# Side-chain changes in a minibinder against a HicB-like antitoxin

A lone aspartate stood on a helix of the target, amid alanines and other nonpolar side chains, with a loop and a strand lying alongside. The target was the HicB-like antitoxin of toxin-antitoxin system domain-containing protein from Anaerolinea sp., possibly a single domain of it, and the binder had 70 residues. All structures and binding effects described here came from computation, not experiment.

Target sequence: MDAYTVILSPDPDSGGFAAIVPAMPGALTQGDDLAEALHNAAEVMSLWLEVAAERGQAPLAESPKLIADEVASVLEDRDAAGWDHEILLRMVTPEPDVVAA

Starting binder: SDKIQVLEIDENGVLLDFQEYDADEFDSIDDVLEKYEERLEEGITFEIVIVDEDGNYEDYEIDEESLLNN

Backbone model:
Amino acid sequence: MDAYTVILSPDPDSGGFAAIVPAMPGALTQGDDLAEALHNAAEVMSLWLEVAAERGQAPLAESPKLIADEVASVLEDRDAAGWDHEILLRMVTPEPDVVAA
Amino acid sequence: SDKIQVLEIDENGVLLDFQEYDADEFDSIDDVLEKYEERLEEGITFEIVIVDEDGNYEDYEIDEESLLNN
């Protein structure tokens, strides 16, 4: 299973992180800390792929432009919220809720 | 006009800076590459994306290992 870029956007009000997956439009999750957000991202990615396969869809081809465009969008949202530009980019492999599958 | 996006990322995956330029701020792509090659520091990667008006793009990666191993 391929790894995908996850953008982690810290929420200074809650102390947690939002996780956004540029290659999988609509795959959004969060966690109360970094480890939880990464874990939840792996699970939502697996769910996204399952649903996409049923619809004959695939993740977007991950490219530097795809990532840069999503980073720009995240930073615009952070500007609108009055937040700094501190974000993280991590490679995450999708992990199904039922690992045996 | 064409636009240029530059991401500065450290070895821990932290985005240190994001810059977006109009391409006409530079005489050529080589000037952009030279600028960021001069600014490169240990553990830093620059991802540079140049996007034309039609949405076609070129991308470049500048890191210490590519420069030190040439």
């Amino acid at each position: 299973m391929d790894a995908y870029t996850v953008i982690l956007s810290p929420d200074p009000d809650s102390g947690g992180f939002a996780a956004i997956v540029p290659a999988m439009p609509g795959a959004l999750t969060q966690g109360d800390d970094l480890a939880e957000a990464l874990h939840n991202a792996a699970e939502v990615m697996s769910l996204w792929l399952e649903v996409a396969a049923e619809r004959g869809q695939a993740p977007l081809a991950e490219s530097p432009k795809l990532i840069a465009d999503e980073v720009a969008s995240v930073l615009e949202d952070r500007d609108a919220a009055g937040w700094d530009h501190e974000i993280l980019l991590r490679m995450v492999t999708p992990e199904p809720d039922v690992v045996a599958a | 006009s064409d636009k240029i996006q530059v991401l500065e990322i450290d070895e821990n995956g932290v985005l240190l800076d994001f810059q977006e330029y109009d391409a006409d701020e530079f005489d050529s792509i080589d000037d952009v590459l030279e600028k960021y090659e001069e600014r490169l520091e240990e553990g830093i990667t620059f991802e540079i994306v140049i996007v034309d008006e039609d949405g076609n793009y070129e991308d470049y990666e500048i890191d210490e290992e590519s420069l030190l191993n040439n």

At the start, the binder's strands lay across the target helix. Binder Q5 and L7 met target A68, binder F18 covered target V71, A72 and L75, and binder V49, V51, Y57 and D59 gathered around target S63, P64 and K65. A binder loop, N12 to L15, ran beside target I87 to R90. Each trial changed the template, meaning the best design up to that point, and was compared with it.

## Trial 1. Q5K

Q5K was predicted to make a tighter binder. In the binder's first strand, Q5 had rested on target A68 and hydrogen-bonded to target D69. Lysine kept the A68 contact and formed a salt bridge with D69, so the gain probably came from pairing opposite charges. Q5K entered the template.

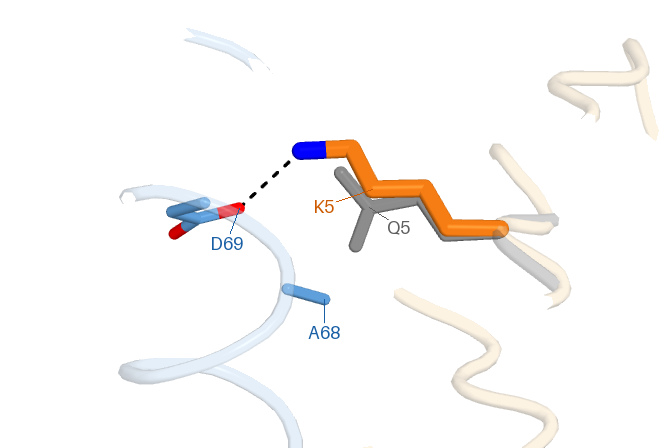
Q5K beside target A68 and D69, with the old side chain gray, the new one orange and target residues blue, as in all close-ups. In every panel, a dashed line is a polar contact in that particular model; the text counts only contacts that most of the models share.

## Trial 2. N12E+Y57E

N12E+Y57E was read as a large loss for predicted binding, and the variant could not be placed reliably. Binder loop residue N12 had made a hydrogen bond involving backbone with target R90, while Y57, in the fourth strand, had covered target S63, P64 and K65. Glutamate offers little of a ring's packing surface, but either change could have been responsible. The template was kept.

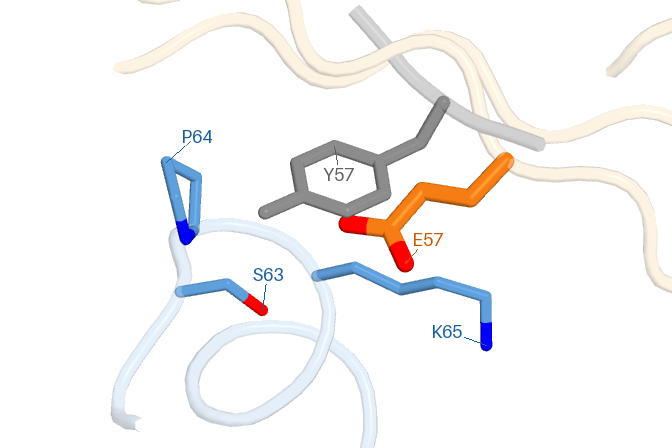
Y57E with target S63, P64 and K65.

## Trial 3. E20K

E20K appeared strongly detrimental to computed binding and was dropped. E20, in the binder's second strand, had only grazed target A72, and lysine found no lasting partner. Elsewhere, binder V49 and Y57 lost target K65, and target P64 exchanged binder D59 for V51. The slight local contact did not explain so large an effect.

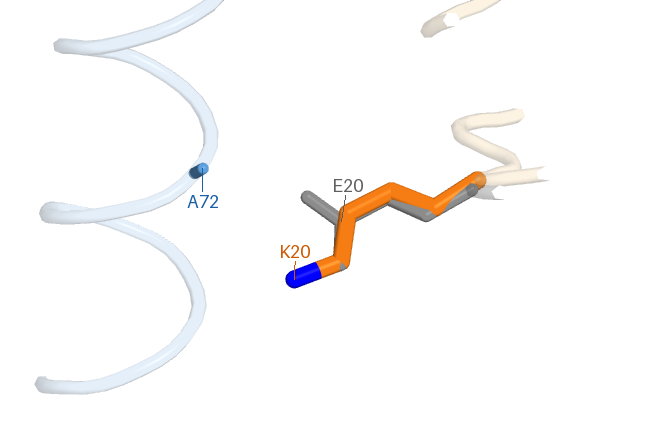
E20K near target A72.

## Trial 4. G13I

According to the prediction, G13I made the binder much worse at holding the target. Binder G13 had formed a backbone-to-backbone hydrogen bond with target L89; with isoleucine, no dependable binding position emerged. The loop may have needed glycine's backbone freedom or its lack of bulk. Glycine stayed.

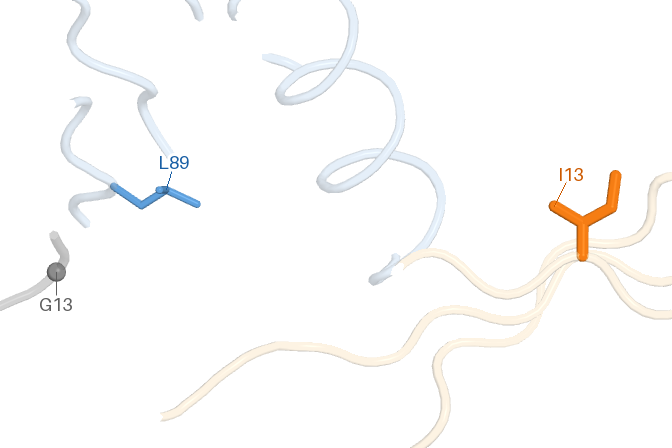
G13I by target L89, with the variant laid onto the template's pose.

## Trial 5. V14F+E47W

V14F+E47W was expected to loosen binding and was not retained. Binder loop residue V14 had brushed target E86, I87 and L88, whereas phenylalanine settled against L88. In the third strand, E47 had skimmed target P64, and tryptophan instead leaned on target I67. Both rings found nonpolar partners, so the contacts left the loss unexplained.

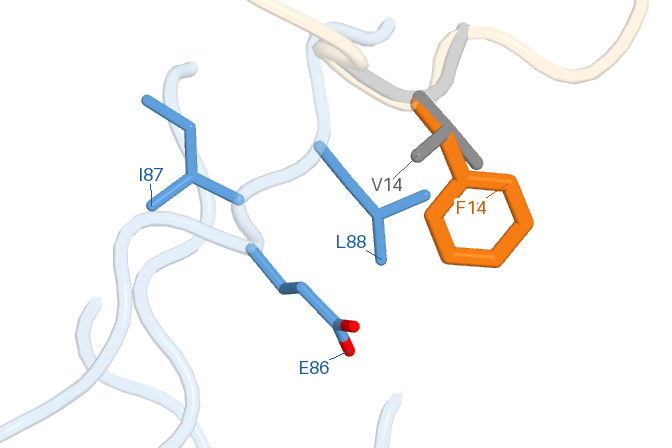
V14F with target E86, I87 and L88.

## Trial 6. K5Y+L7D

The model counted K5Y+L7D as a heavy loss for binding, leaving the complex without a trustworthy arrangement. Tyrosine could not reproduce the salt bridge from binder K5 to target D69, and aspartate put a charge where binder L7 had lain against nonpolar target A68 and V71. Both were plausible causes, and neither change was kept.

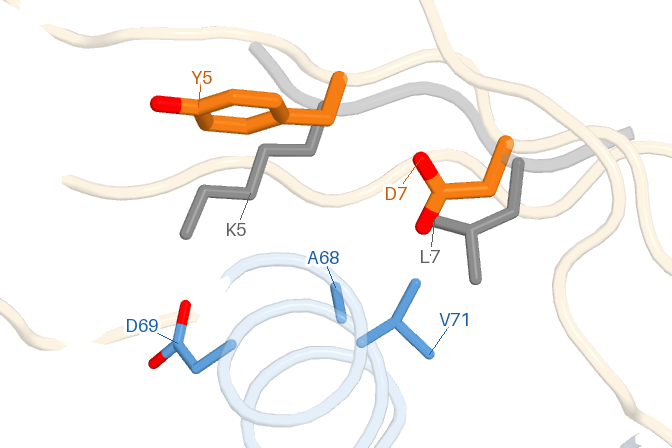
K5Y+L7D with target A68, D69 and V71, the variant laid onto the template's pose.

## Trial 7. G13F

G13F appeared highly unfavorable for predicted binding and was discarded. The backbone of binder G13 had bonded to that of target L89, but the variant had no reliable placement. An aromatic side chain thus fared like the branched one, supporting the inference that this loop position suited glycine.

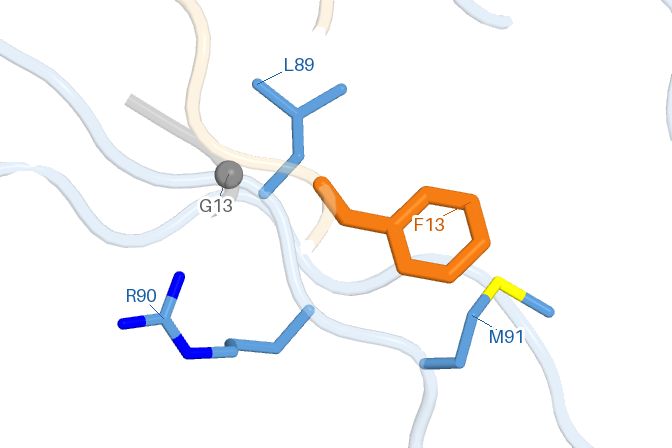
G13F with target L89, R90 and M91.

## Trial 8. V49W

By the prediction, V49W left the binder worse at holding the target. V49, in the binder's third strand, had sat against target P64 and K65; tryptophan reached P64 and I67. Binder V51 gained P64, but Y57 lost K65 and D59 lost P64. The large ring probably disturbed its neighbors' fit, and valine was retained.

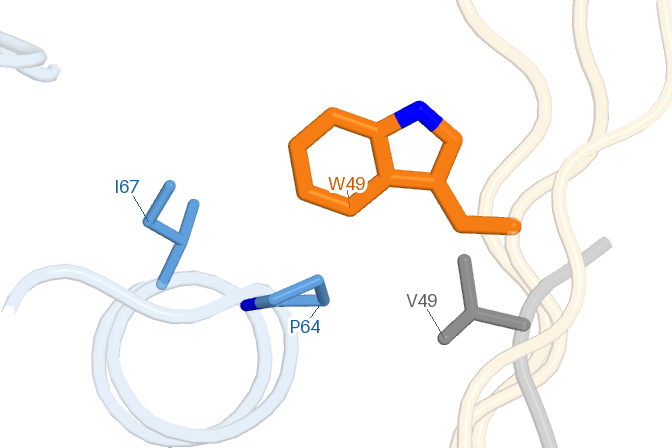
V49W with target P64 and I67, the old binder laid onto the new pose.

## Trial 9. K5E+F18W

K5E+F18W was predicted to give a far looser binder, with no credible docked position. Glutamate replaced the binder's salt bridge to target D69 with a like charge. Tryptophan enlarged the binder ring that had fitted over target V71, A72 and L75. Repulsion, crowding or both may have contributed, and the pair was set aside.

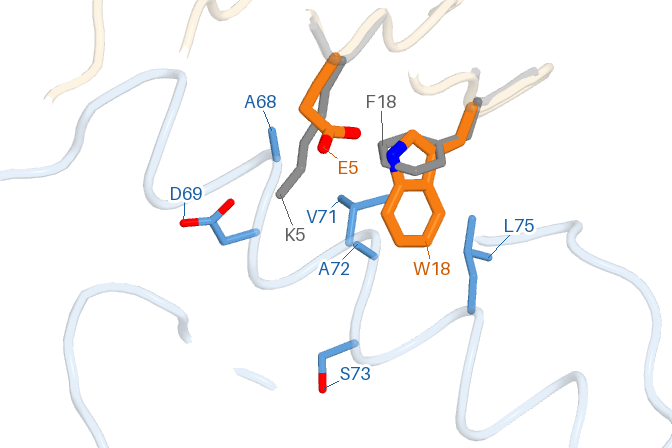
K5E+F18W with target A68, D69, V71, A72, S73 and L75, the variant laid onto the template's pose.

## Trial 10. E42P+E47Q

E42P+E47Q registered as a gain for computed binding. Binder position 42, in a loop, had no persistent target contact as either residue. At binder position 47, glutamine lay against target P64, which glutamate had only skimmed. A neutral amide may have suited the proline ring better, or P42 may have stiffened its loop; their shares were not separated. Both joined the template.

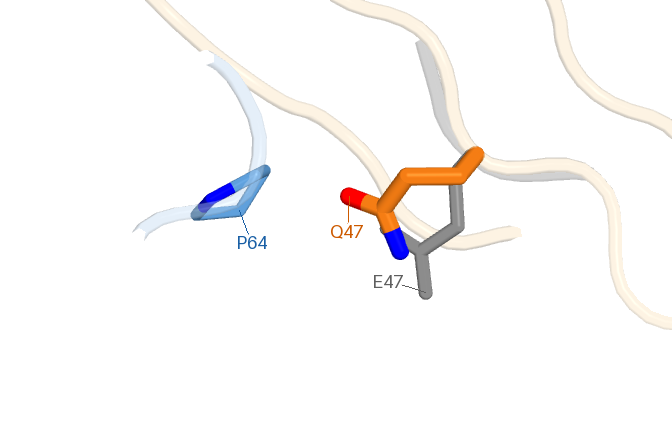
E47Q beside target P64.

## Trial 11. L7F+L15I

L7F+L15I appeared severely detrimental to modelled binding, and the binder's position became uncertain. Binder L7 had contacted target A68 and V71. Binder L15 had nestled against target L75 and I87 while bonding to the I87 backbone. Both replacements were still hydrophobic, which suggested that shape mattered at one or both positions. Neither was adopted.

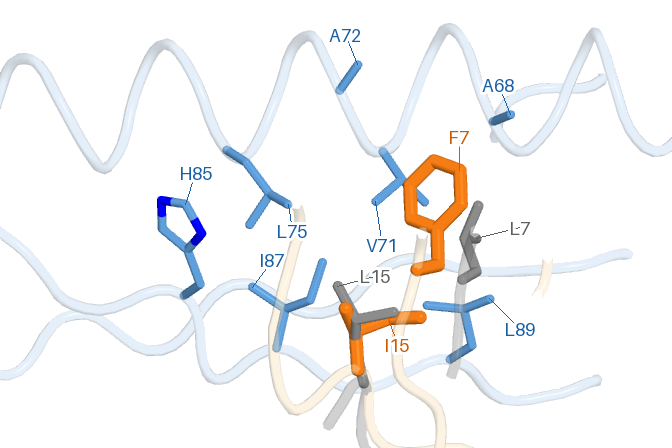
L7F+L15I with target A68, V71, A72, L75, H85, I87 and L89.

## Trial 12. E34S

According to the prediction, E34S made the binder about as good at holding the target as before. The position lay in the binder's first helix, where neither glutamate nor serine made a sustained target contact, consistent with the lack of effect. The template kept E34.

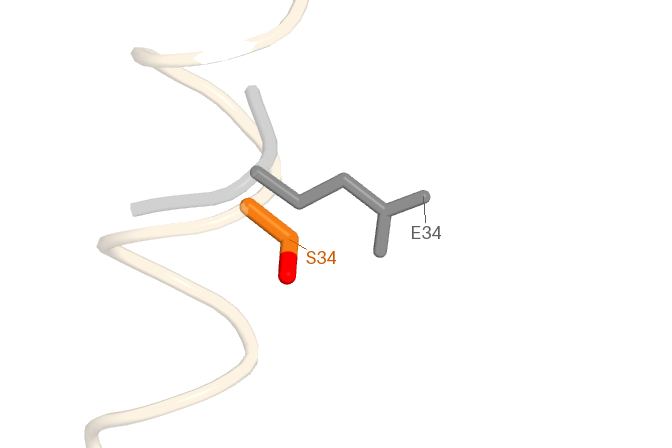
E34S, with no target residue close enough to be drawn.

## Trial 13. G55R+D59Q

G55R+D59Q was expected to make a much looser binder and was not carried forward. In the binder's fourth strand, G55 had lightly touched target K65, while arginine made no stable contact. Q59 met target P64 as D59 had, but binder Q47 lost P64 and Y57 lost K65. Arginine may have repelled K65 or strained the backbone, although it was not tested alone.

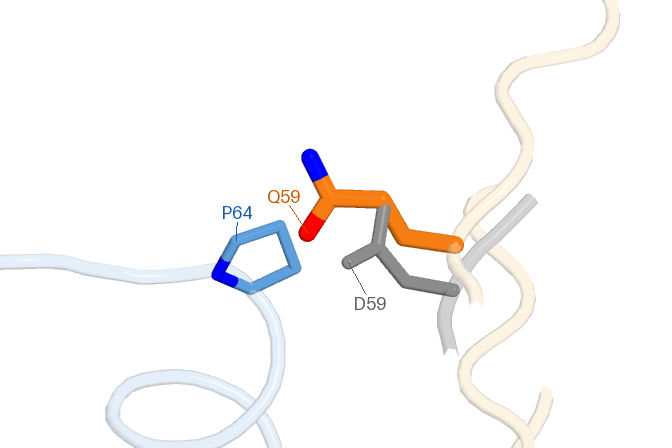
D59Q beside target P64.

## Trial 14. L7Q+Q47E

L7Q+Q47E amounted to a large loss for predicted binding. Where binder L7 had pressed on target A68 and V71, glutamine only brushed I67, A68, V71 and L89. Restoring glutamate at binder position 47 gave up the contact with target P64. Each change put a more polar group by a nonpolar surface, a likely cost, and the template stood.

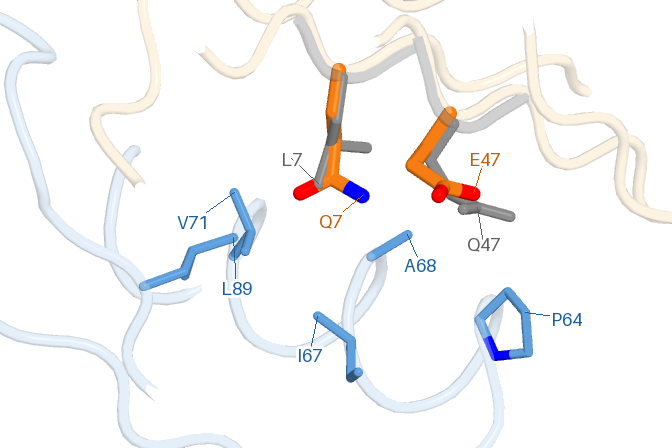
L7Q+Q47E with target P64, I67, A68, V71 and L89.

## Trial 15. L15F+E20D

L15F+E20D appeared very harmful to computed binding and yielded no well-defined complex. Phenylalanine may have fitted poorly where binder L15 had met target L75 and I87. Aspartate shortened binder E20, which had grazed target A72. Because E20K alone had been costly in the model, the ring could not be assigned all the blame. Both changes were dropped.

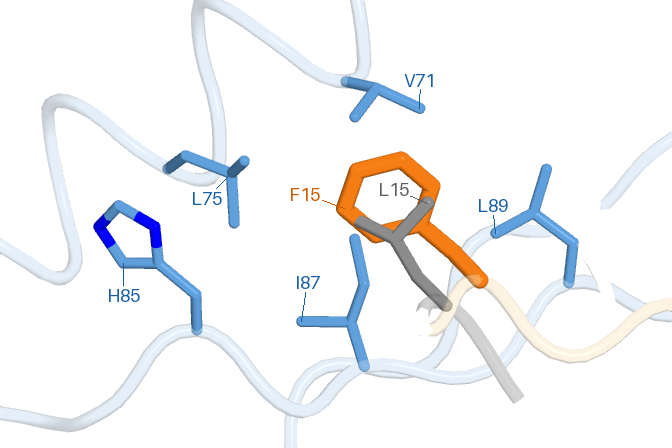
L15F with target V71, L75, H85, I87 and L89, the variant laid onto the template's pose.

## Trial 16. Y57W+D59S

According to the prediction, Y57W+D59S made the binder better at holding the target. In this template, binder Y57 had rested only on target K65, whereas tryptophan spread over S63, P64 and K65. Binder S59 preserved the P64 contact of D59. The broader ring plausibly improved coverage, perhaps helped by a smaller neighbor, but neither change was isolated. Both entered the template.

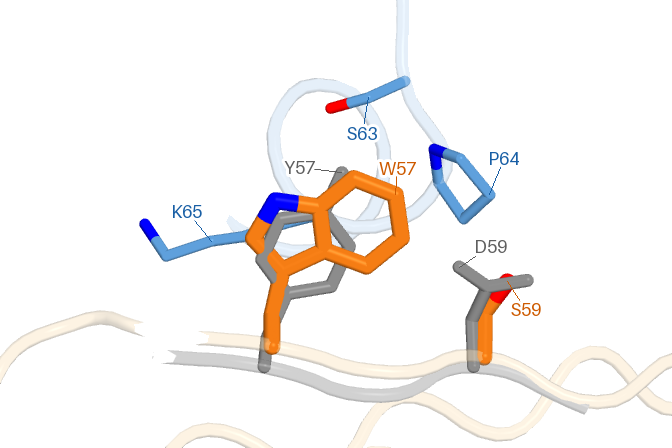
Y57W+D59S with target S63, P64 and K65.

## Trial 17. K5L+V51L

K5L+V51L was predicted to weaken binding and was not kept. Leucine at binder position 5 gave up the salt bridge and made only glancing contact with target A68 and D69. In the third strand, L51 lay on target K65 as valine had, while binder V49 lost its contact with A68. The missing charge pair was the likeliest cause, though V51L may have contributed.

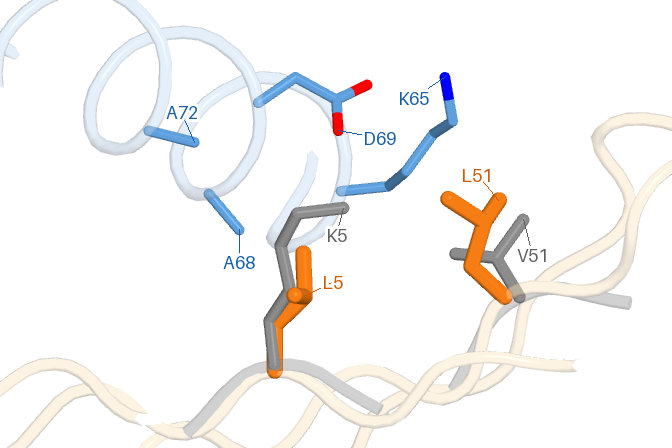
K5L+V51L with target K65, A68, D69 and A72.

## Trial 18. F18V

F18V came out as a major loss for modelled binding. Binder F18 had spanned target V71, A72 and L75, but valine reached only L75. Binder V14 gained contact with target L88, and V49 lost A68. Valine was probably too small to cover this stretch of helix, and phenylalanine remained.

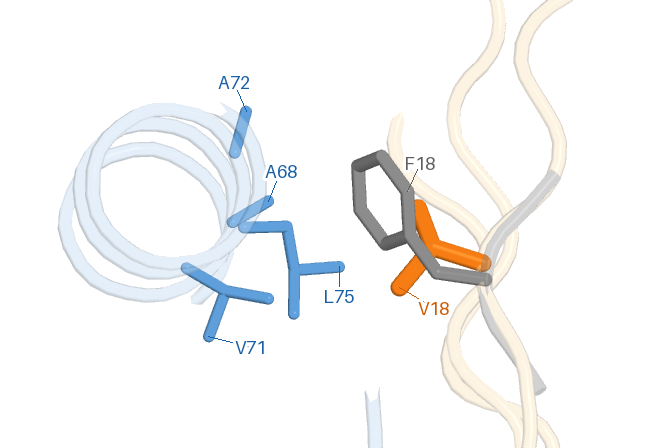
F18V with target A68, V71, A72 and L75.

## Trial 19. L15I

L15I appeared strongly detrimental to predicted binding and was rejected. Isoleucine kept the binder's backbone bond and side-chain contact with target I87, but traded target L75 for L89. Binder F18 also lost target V71, and V49 lost A68. Branching closer to the backbone apparently drew the side chain off the helix and unsettled the surrounding fit.

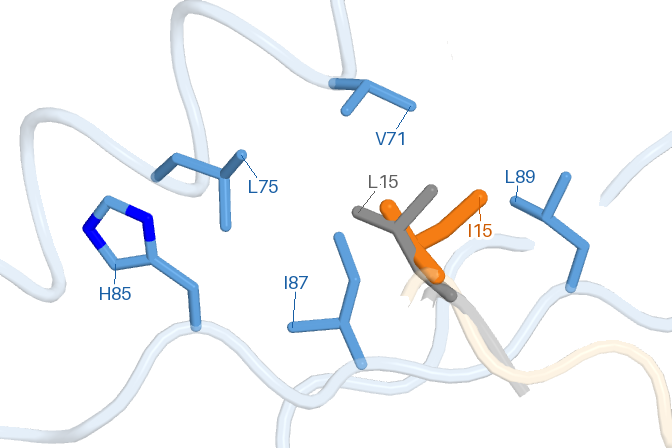
L15I with target V71, L75, H85, I87 and L89.

## Final design

The best design overall came from trial 16 and carried Q5K+E42P+E47Q+Y57W+D59S. Its predicted binding was far better than that of the start, and its interface was modelled with confidence.

Final binder: SDKIKVLEIDENGVLLDFQEYDADEFDSIDDVLEKYEERLEPGITFQIVIVDEDGNWESYEIDEESLLNN

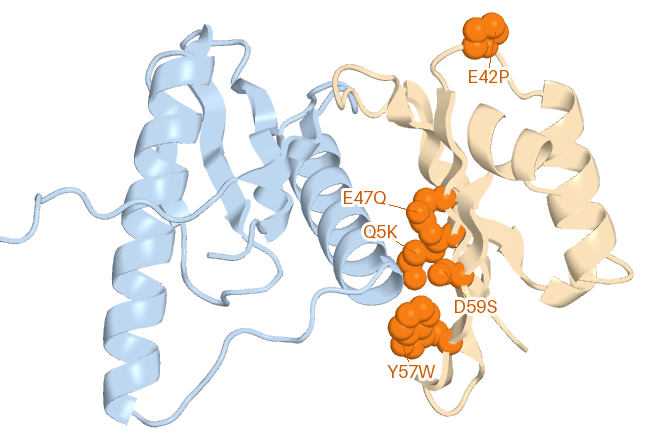
The whole final complex, with the target pale blue, the binder pale orange and side chains that differ from the start as orange spheres.

## What the predictions favored

Along the target helix, the predictions favored lysine at binder position 5 opposite D69, leucine at 7 on A68 and V71, and phenylalanine at 18 across V71, A72 and L75. The binder loop was best served by glycine at 13 and leucine at 15, whose backbones paired with target L89 and I87, while N12 bonded to target R90. Around target S63 to K65, the preferred set was compact valines at binder positions 49 and 51 with tryptophan at 57 and serine at 59. P42 and Q47 were supported only as a pair, and Q47 was not a firm contact in the final complex.

The clearest changes to avoid, each unfavorable alone in the predictions, were bulky residues at binder position 13, isoleucine at 15, valine at 18, lysine at 20 and tryptophan at 49. Paired changes also argued, less directly, against giving up the positive charge at 5 or placing polar residues at 7. Overall, the predictions favored closely fitted nonpolar side chains, intact backbone pairing and a complementary charge for the target's aspartate.